Client: The target is a DNA primase from Trueperella, possibly just one domain of it, and the design is a 71-residue minibinder.

Target sequence: MRTCGHCGINIEGKRANARYCSTSCRVMGNRRPPPPRAMTRQDRWVLWKPFKRRGGWSKLPIQPDGTPASSTDPGTWVAFAQVRGELRKGFVLGGGIGCIDLDECITDGVIAPWAQEVIDEHVASAVWIEVSPSGTGVHIFTPMGPGSGRVIRDGERKIEIYPPDSGRFICVTGLPLKY

Starting design: DKLRRLKLMEEEFKDFLEIIDYLKETIEAYKKDGWLKEAEEFEKIFKEFEKFVKEFEKKLEKFKKEVEKEQ

Folding the sequences together gives this model.
Amino acid sequence: MRTCGHCGINIEGKRANARYCSTSCRVMGNRRPPPPRAMTRQDRWVLWKPFKRRGGWSKLPIQPDGTPASSTDPGTWVAFAQVRGELRKGFVLGGGIGCIDLDECITDGVIAPWAQEVIDEHVASAVWIEVSPSGTGVHIFTPMGPGSGRVIRDGERKIEIYPPDSGRFICVTGLPLKY
Amino acid sequence: DKLRRLKLMEEEFKDFLEIIDYLKETIEAYKKDGWLKEAEEFEKIFKEFEKFVKEFEKKLEKFKKEVEKEQ
Repeated sequence: MRTCGHCGINIEGKRANARYCSTSCRVMGNRRPPPPRAMTRQDRWVLWKPFKRRGGWSKLPIQPDGTPASSTDPGTWVAFAQVRGELRKGFVLGGGIGCIDLDECITDGVIAPWAQEVIDEHVASAVWIEVSPSGTGVHIFTPMGPGSGRVIRDGERKIEIYPPDSGRFICVTGLPLKY
Repeated sequence: DKLRRLKLMEEEFKDFLEIIDYLKETIEAYKKDGWLKEAEEFEKIFKEFEKFVKEFEKKLEKFKKEVEKEQ
């Protein structure tokens, strides 16, 4: 499913190359702040394209010239300057930065209490906290030691912890979370 | 460290092989539904991806031999 790069509504009825539902959303999307320098100074950037997988949508990493990228091959990553103006960016976790992914935790602009607790625990040390591409999740980019990832699925909580250098990129929306 | 990196590359290679199959399915679905322009765009992506995966496999096999020599 293709969605507006600012407000997240379905735009599958628009032209194939459309990225926003309206001129207003295009203007607002183009004003997104960059992530902090702790991330932008690292040459760990990719772009991505959506593709259909297992009945849902997934993300295929690509380089700015359209050729594929790999989360385990640094030769396919670029400097932030080469992705700065692009809508669909990704950061390959590493350089001491991991990500805590809080899934399905924002409903009608309201952050679920369990997710707010996690955000509060990490706000002092986090590098960057933003809204996920779906508009319903949160990405907490934060300093993190090496180690195993974790998945926590209990009750309403959907938390995934991705350590640095774990062969994974995380989508970067540039939509800072107000917390 | 090198062993962990090799394992991650092997996992990514397996994922790439799955993605090849899903891209084929996506192309065929677009053709069946009459979305020929979209199918052509995905065929270009598919060809580039197949080429990329073959080169990735070569890098993986080379790295695997390097790791085995150091063990």

What is the site like?

Consultant: The target offers strands carrying Lys49, Phe51, Arg53 and Leu60, a loop from Pro68 to Asp73, and another around Asp165. Two binder helices lie against them. All structures and outcomes here are computed predictions, not measurements.

Client: The first trial gives the binder tyrosine in place of Glu18, arginine in place of Phe49 and leucine in place of Phe56. Glu18 has no lasting contact, while Phe49 rests on target Leu60 and Pro68, and Phe56 on target Ser70. What happens?

Consultant: The modelled interaction gets much weaker, so the start remains the running best. The variant cannot be placed reliably. Putting a charge against a nonpolar patch may be costly, but any of these mutations could be responsible.

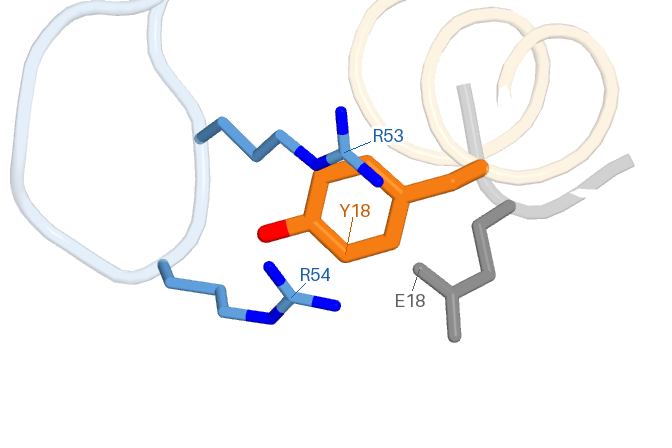
Tyrosine in place of Glu18, overlaid on the starting pose near target Arg53 and Arg54, with the old side chain gray, the new orange and target residues blue. In every panel, a dashed line is a polar contact in that particular model; some don't hold up in repeat predictions, and the text doesn't count them.

Client: What about alanine in place of Met9 and lysine in place of Glu48? Met9 grazes target Thr72, and Glu48 grazes target Thr67 and Pro68.

Consultant: The prediction is essentially level, and neither is kept. Both new side chains only skim the target, which probably explains the tolerance.

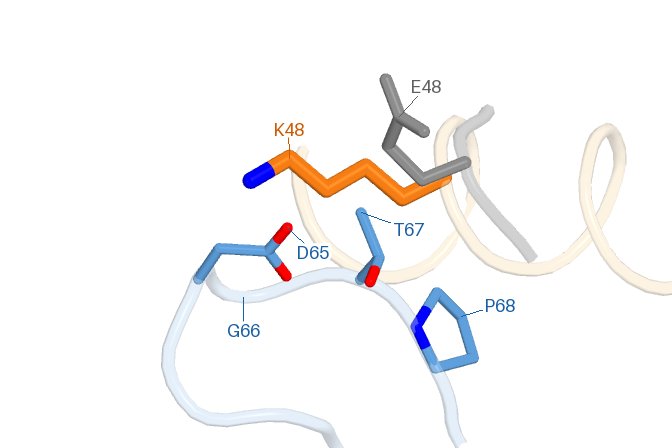
Lysine in place of Glu48, with target Asp65, Gly66, Thr67 and Pro68.

Client: Next come alanine in place of Tyr22, which lies against target Phe51 and Arg53, and phenylalanine in place of Ile45, which meets target Lys49.

Consultant: This pair is predicted to improve binding and enters the running best. Ala22 keeps the Phe51 contact, while Phe45 extends from Lys49 to target Leu60 and Pro68. The ring plausibly covers more nonpolar surface, though the mutations share the credit.

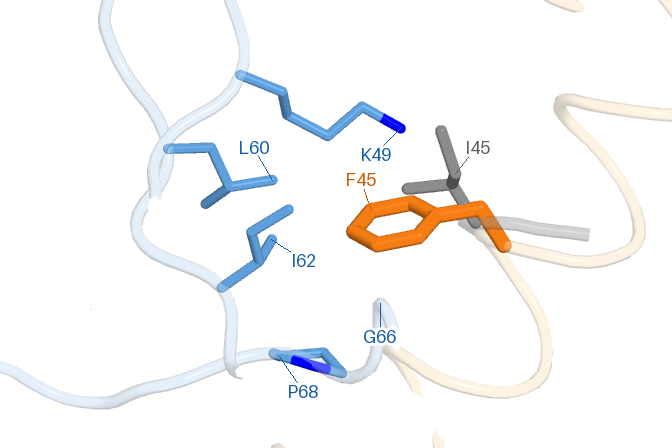
Phenylalanine in place of Ile45, with target Lys49, Leu60, Ile62, Gly66 and Pro68.

Client: And aspartate in place of Glu12, with methionine in place of Phe16? Glu12 hydrogen-bonds to target Ser70, Thr72 and the Ser71–Thr72 backbone; Phe16 contacts Ser70.

Consultant: The predicted effect is neutral, so nothing carries forward. Asp12 loses the backbone bonds but still bonds to Ser70 and Thr72, and Met16 only brushes Ser70. A shorter carboxylate apparently serves these hydroxyls adequately.

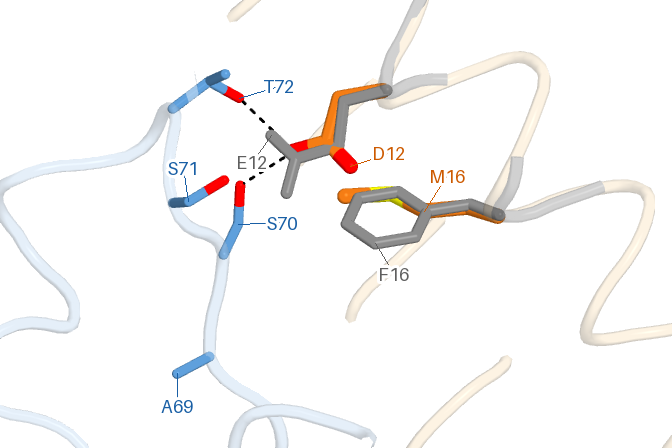
Aspartate in place of Glu12 and methionine in place of Phe16, with target Ala69, Ser70, Ser71 and Thr72.

Client: Suppose we have phenylalanine in place of Ile19 and tyrosine in place of Lys59. Ile19 sits against target Phe51 and Leu60, and Lys59 forms a salt bridge with target Asp73.

Consultant: That comes out behind in the prediction and is dropped. Phe19 also reaches target Arg53, but Tyr59 touches Asp73 without pairing charges, and binder Phe52 leaves target Thr76. The lost bridge or the added bulk could explain it.

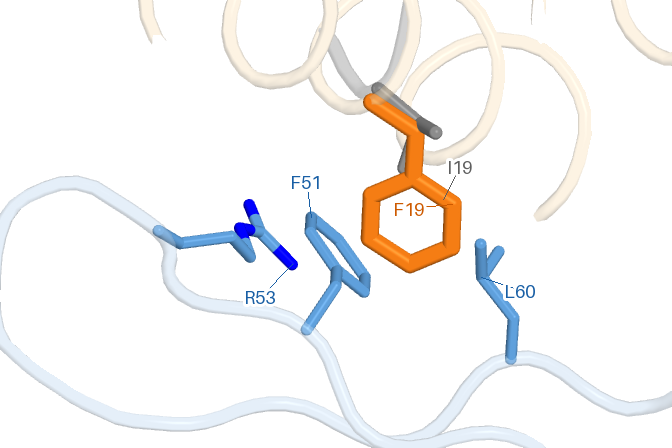
Phenylalanine in place of Ile19, with target Phe51, Arg53 and Leu60.

Client: How about isoleucine in place of Glu12, which bonds to the target's Ser70–Thr72 stretch, and glutamine in place of Glu18, now paired with target Arg53?

Consultant: The predicted effect is strongly negative, and both are discarded. No dependable pose emerges. Isoleucine's side chain cannot hydrogen-bond and glutamine has no charge, so either loss may matter.

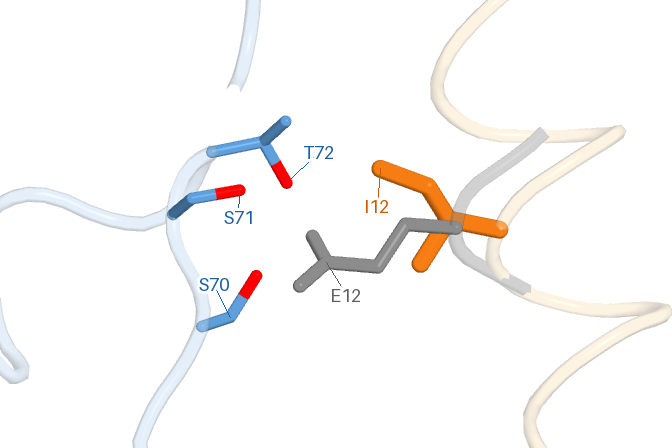
Isoleucine in place of Glu12, with target Ser70, Ser71 and Thr72.

Client: Then isoleucine in place of Arg5 and leucine in place of Phe52? Arg5 skims target Thr72 and Pro74, while Phe52 spans target Pro68, Ala69, Ser70 and Thr76.

Consultant: These are predicted to impair binding severely, so the running best stands. Ile5 makes no lasting contact, and Leu52 reaches only Pro68 and Ala69. Leucine is probably too small for this surface, although the other mutation may contribute.

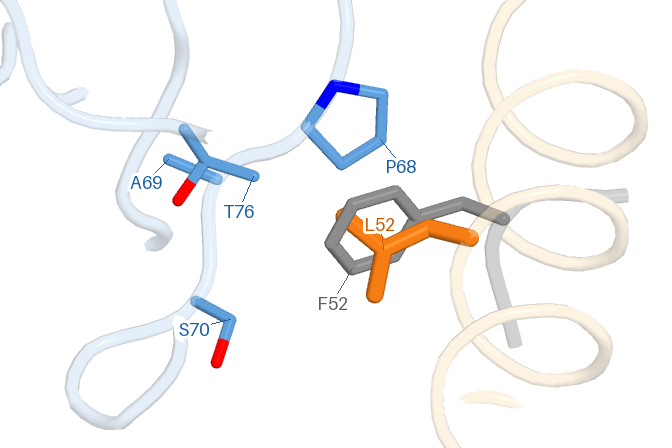
Leucine in place of Phe52, with target Pro68, Ala69, Ser70 and Thr76.

Client: Another trial has asparagine in place of Leu8, which touches target Ser166, and threonine in place of Ile19, beside target Phe51 and Leu60.

Consultant: The modelled interaction gets stronger, giving a new running best. Asn8 hydrogen-bonds to the target's Asp165 backbone and contacts Ser166 and Gly167, while Thr19 retains isoleucine's partners. Binder Thr26 gains a bond to the target's Lys52 backbone, though Glu18 loses its salt bridge. An amide may suit that polar loop better than leucine, but neither mutation is tested alone.

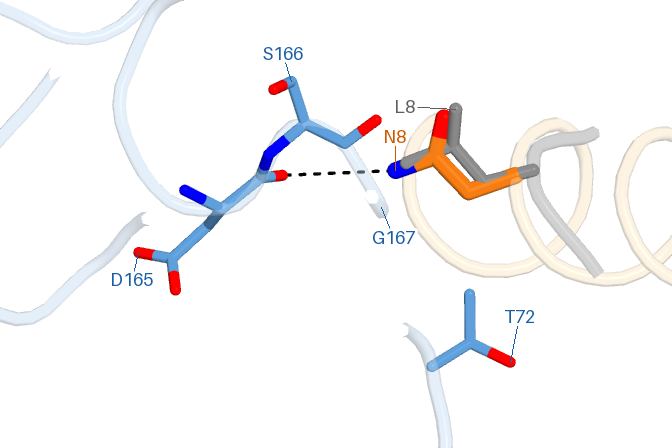
Asparagine in place of Leu8, with target Thr72, Asp165, Ser166 and Gly167.

Client: What follows from glutamate in place of Thr26 and tyrosine in place of Phe45? Thr26 makes that backbone bond, and Phe45 now covers target Lys49, Leu60, Ile62 and Pro68.

Consultant: Here the predicted effect is negative, and the pair is set aside. Glu26 merely grazes target Lys52, and Tyr45 loses Ile62. The missing bond may hurt, or the hydroxyl may fit poorly among nonpolar groups.

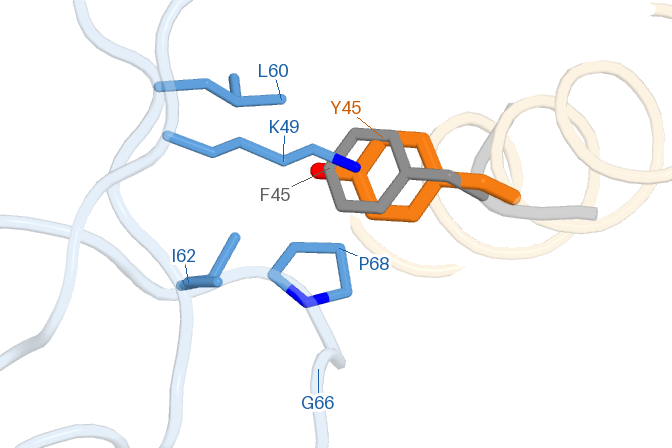
Tyrosine in place of Phe45, with target Lys49, Leu60, Ile62, Gly66 and Pro68.

Client: Consider glutamate in place of Lys7, which has no regular partner, and aspartate in place of Ala22, which touches target Phe51 and Arg53.

Consultant: Predicted binding hardly moves, and neither stays. Glu7 remains unengaged, while Asp22 keeps those contacts and adds a salt bridge to Arg53. The contacts don't explain why that brings no gain.

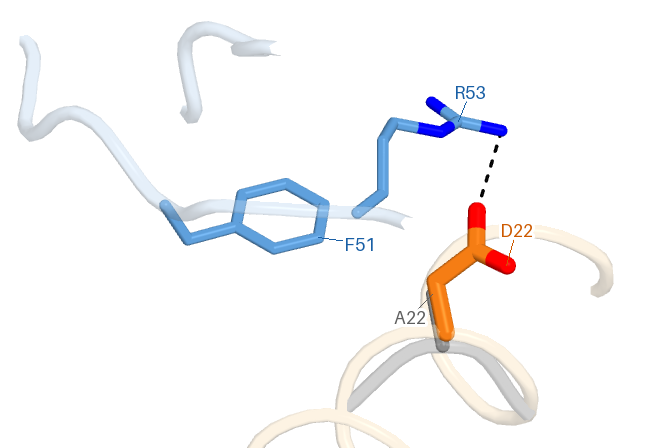
Aspartate in place of Ala22, with target Phe51 and Arg53.

Client: Now glutamine in place of Glu18, aspartate in place of Glu25 and glutamine in place of Lys59? Glu18 just brushes target Arg53; the others form salt bridges with target Arg54 and Asp73, respectively.

Consultant: The variant falls far behind in the prediction and is not kept. Asp25 loses touch with the target, and the glutamines only graze Arg53 and Asp73. Losing those charge pairs is a likely cause.

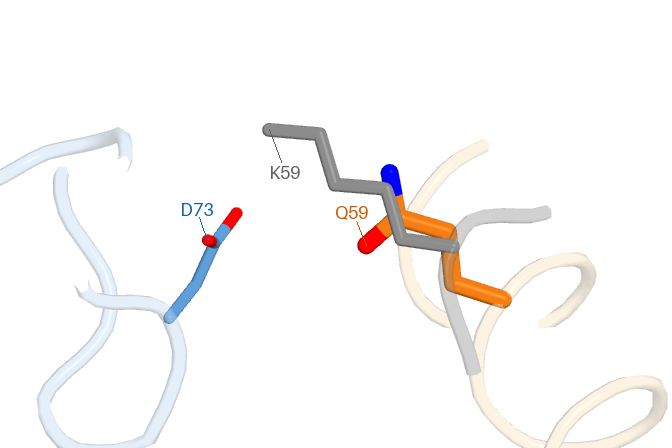
Glutamine in place of Lys59, with target Asp73.

Client: Take valine in place of Ile27, glutamate in place of Ala29 and glutamate in place of Phe42. Of the old residues, only Phe42 has a steady contact, with target Phe51.

Consultant: This comes out ahead in the prediction, and all three join the running best. Glu42 forms a salt bridge with target Lys49, Glu29 skims target Lys52, and Val27 stays clear. Binder Asp15 and Glu18 regain bridges to target Arg53, while Thr26 loses its backbone bond. Better charge matching along these basic strands is a plausible reason for the group's gain.

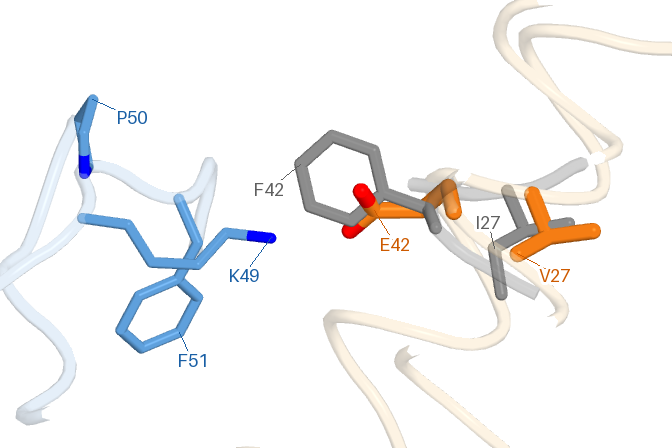
Glutamate in place of Phe42 and valine in place of Ile27, with target Lys49, Pro50 and Phe51.

Client: What of lysine in place of Arg4 and alanine in place of Glu28? Arg4 touches target Gly147 and pairs with target Asp165; Glu28 has no lasting contact.

Consultant: The modelled interaction is about as strong as before, and neither is adopted. Lys4 keeps the salt bridge and bonds to the Gly147 backbone, while Ala28 stays unengaged. Either positive side chain seems to serve.

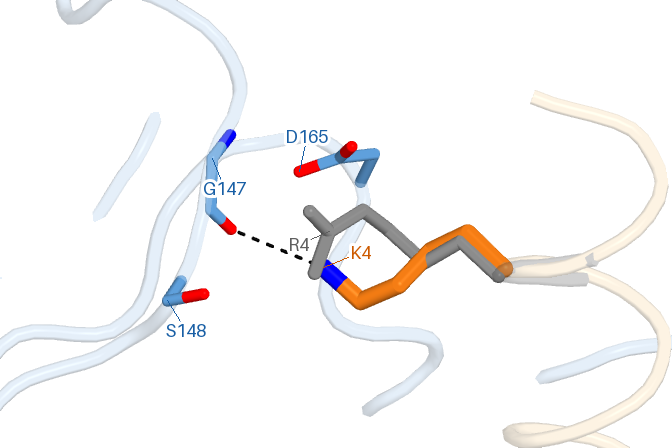
Lysine in place of Arg4, with target Gly147, Ser148 and Asp165.

Client: And lysine in place of Arg4 with asparagine in place of Thr19 and isoleucine in place of Phe45? Arg4 pairs with target Asp165, Thr19 meets target Phe51 and Leu60, and Phe45 stretches from target Lys49 to Pro68.

Consultant: The modelled interaction becomes far weaker, so these are dropped. Lys4 touches Asp165 without the bridge, Asn19 keeps only Phe51, and Ile45 only Lys49. Since Lys4 was tolerated before, reduced coverage around Leu60 is the likelier cause.

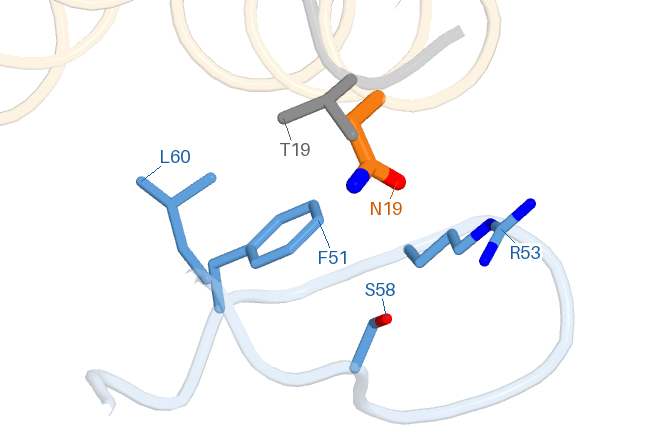
Asparagine in place of Thr19, with target Phe51, Arg53, Ser58 and Leu60.

Client: What if lysine in place of Arg4, the partner of target Asp165, accompanies lysine in place of Glu57, which has no steady partner?

Consultant: The prediction shows no real difference, and the running best holds. Lys4 preserves the bridge and Lys57 stays off the target, so presumably little changes at the interface.

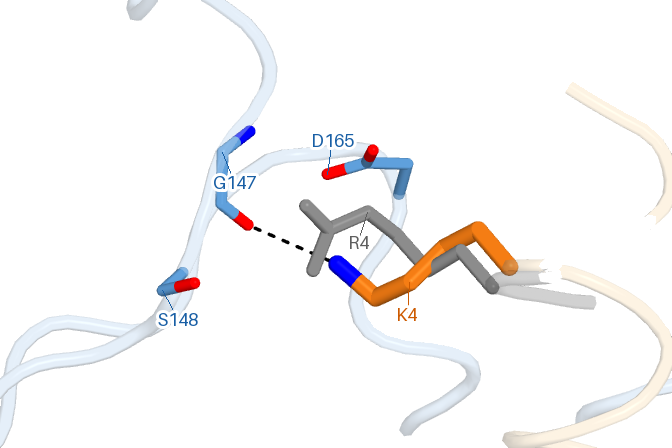
Lysine in place of Arg4, with target Gly147, Ser148 and Asp165.

Client: Next are valine in place of Glu12, tyrosine in place of Phe49 and methionine in place of Phe56. Glu12 bonds to the target's Ser70–Thr72 stretch, Phe49 rests on target Leu60 and Pro68, and Phe56 on Ser70.

Consultant: Together they are predicted to impair binding greatly, and none survives. Val12 only touches Thr72, Tyr49 keeps the same partners, and Met56 shifts to target Asp73. The vanished hydrogen bonds are my main suspect, given that aspartate was tolerated at position 12 and the isoleucine variant fared poorly.

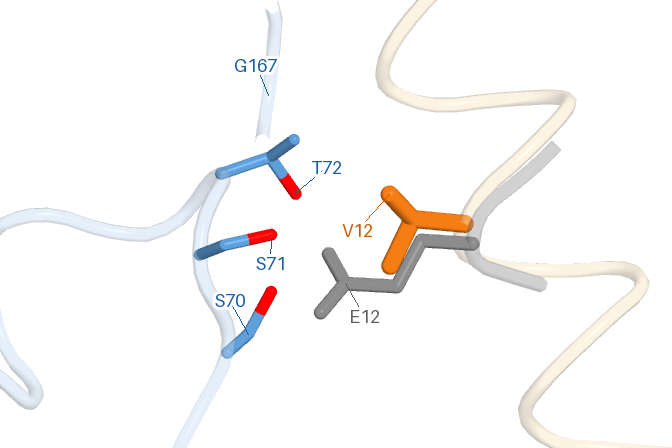
Valine in place of Glu12, with target Ser70, Ser71, Thr72 and Gly167.

Client: How does lysine in place of Arg4, beside target Gly147 and Asp165, fare with lysine in place of Glu40, which lacks a stable contact?

Consultant: Again the predicted effect is neutral, and neither is retained. Lys4 pairs with Asp165 and bonds to the Gly147 backbone, while Lys40 stays unengaged. The conserved charge probably suffices.

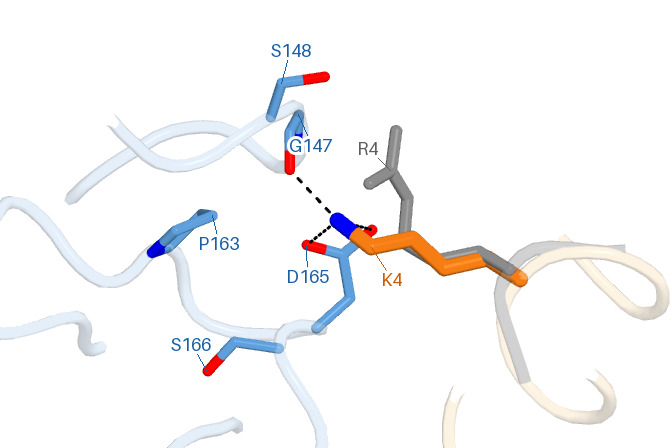
Lysine in place of Arg4, with target Gly147, Ser148, Pro163, Asp165 and Ser166.

Client: Which design is best overall?

Consultant: The one carrying Asn8, Thr19, Ala22, Val27, Glu29, Glu42 and Phe45. It comes out far ahead of the start in the prediction, with a confidently modelled interface.

Final design: DKLRRLKNMEEEFKDFLETIDALKETVEEYKKDGWLKEAEEEEKFFKEFEKFVKEFEKKLEKFKKEVEKEQ

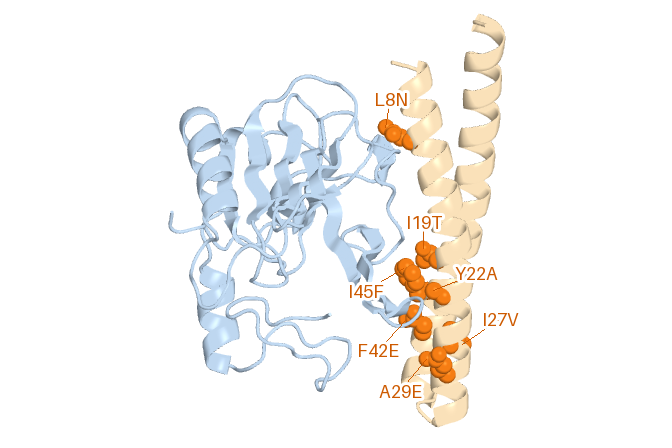
The final complex, with the target pale blue, the binder pale orange and side chains that differ from the start as orange spheres.

Client: So what does this target want from a binder?

Consultant: Mutations came in groups, so individual roles are inferred. On the binder's first helix, the predictions favor a carboxylate at 12 for target Ser70–Thr72, an amide at 8 for the target's Asp165 backbone, and arginine or lysine at 4 for its side chain. Compact threonine at 19 suits target Phe51 and Leu60, and position 22 can be small. On the second helix, they favor phenylalanines at 45, 49 and 52, covering the target from Leu60 and Pro68 to Thr76. Around these go complementary charges: acids at 15 and 18 for target Arg53, glutamate at 42 for target Lys49, and lysine at 59 for target Asp73.

The predictions argue against nonpolar residues at 12, removing the charge at 18 or 59, phenylalanine or asparagine at 19, and replacing the phenylalanines at 45, 49, 52 or 56.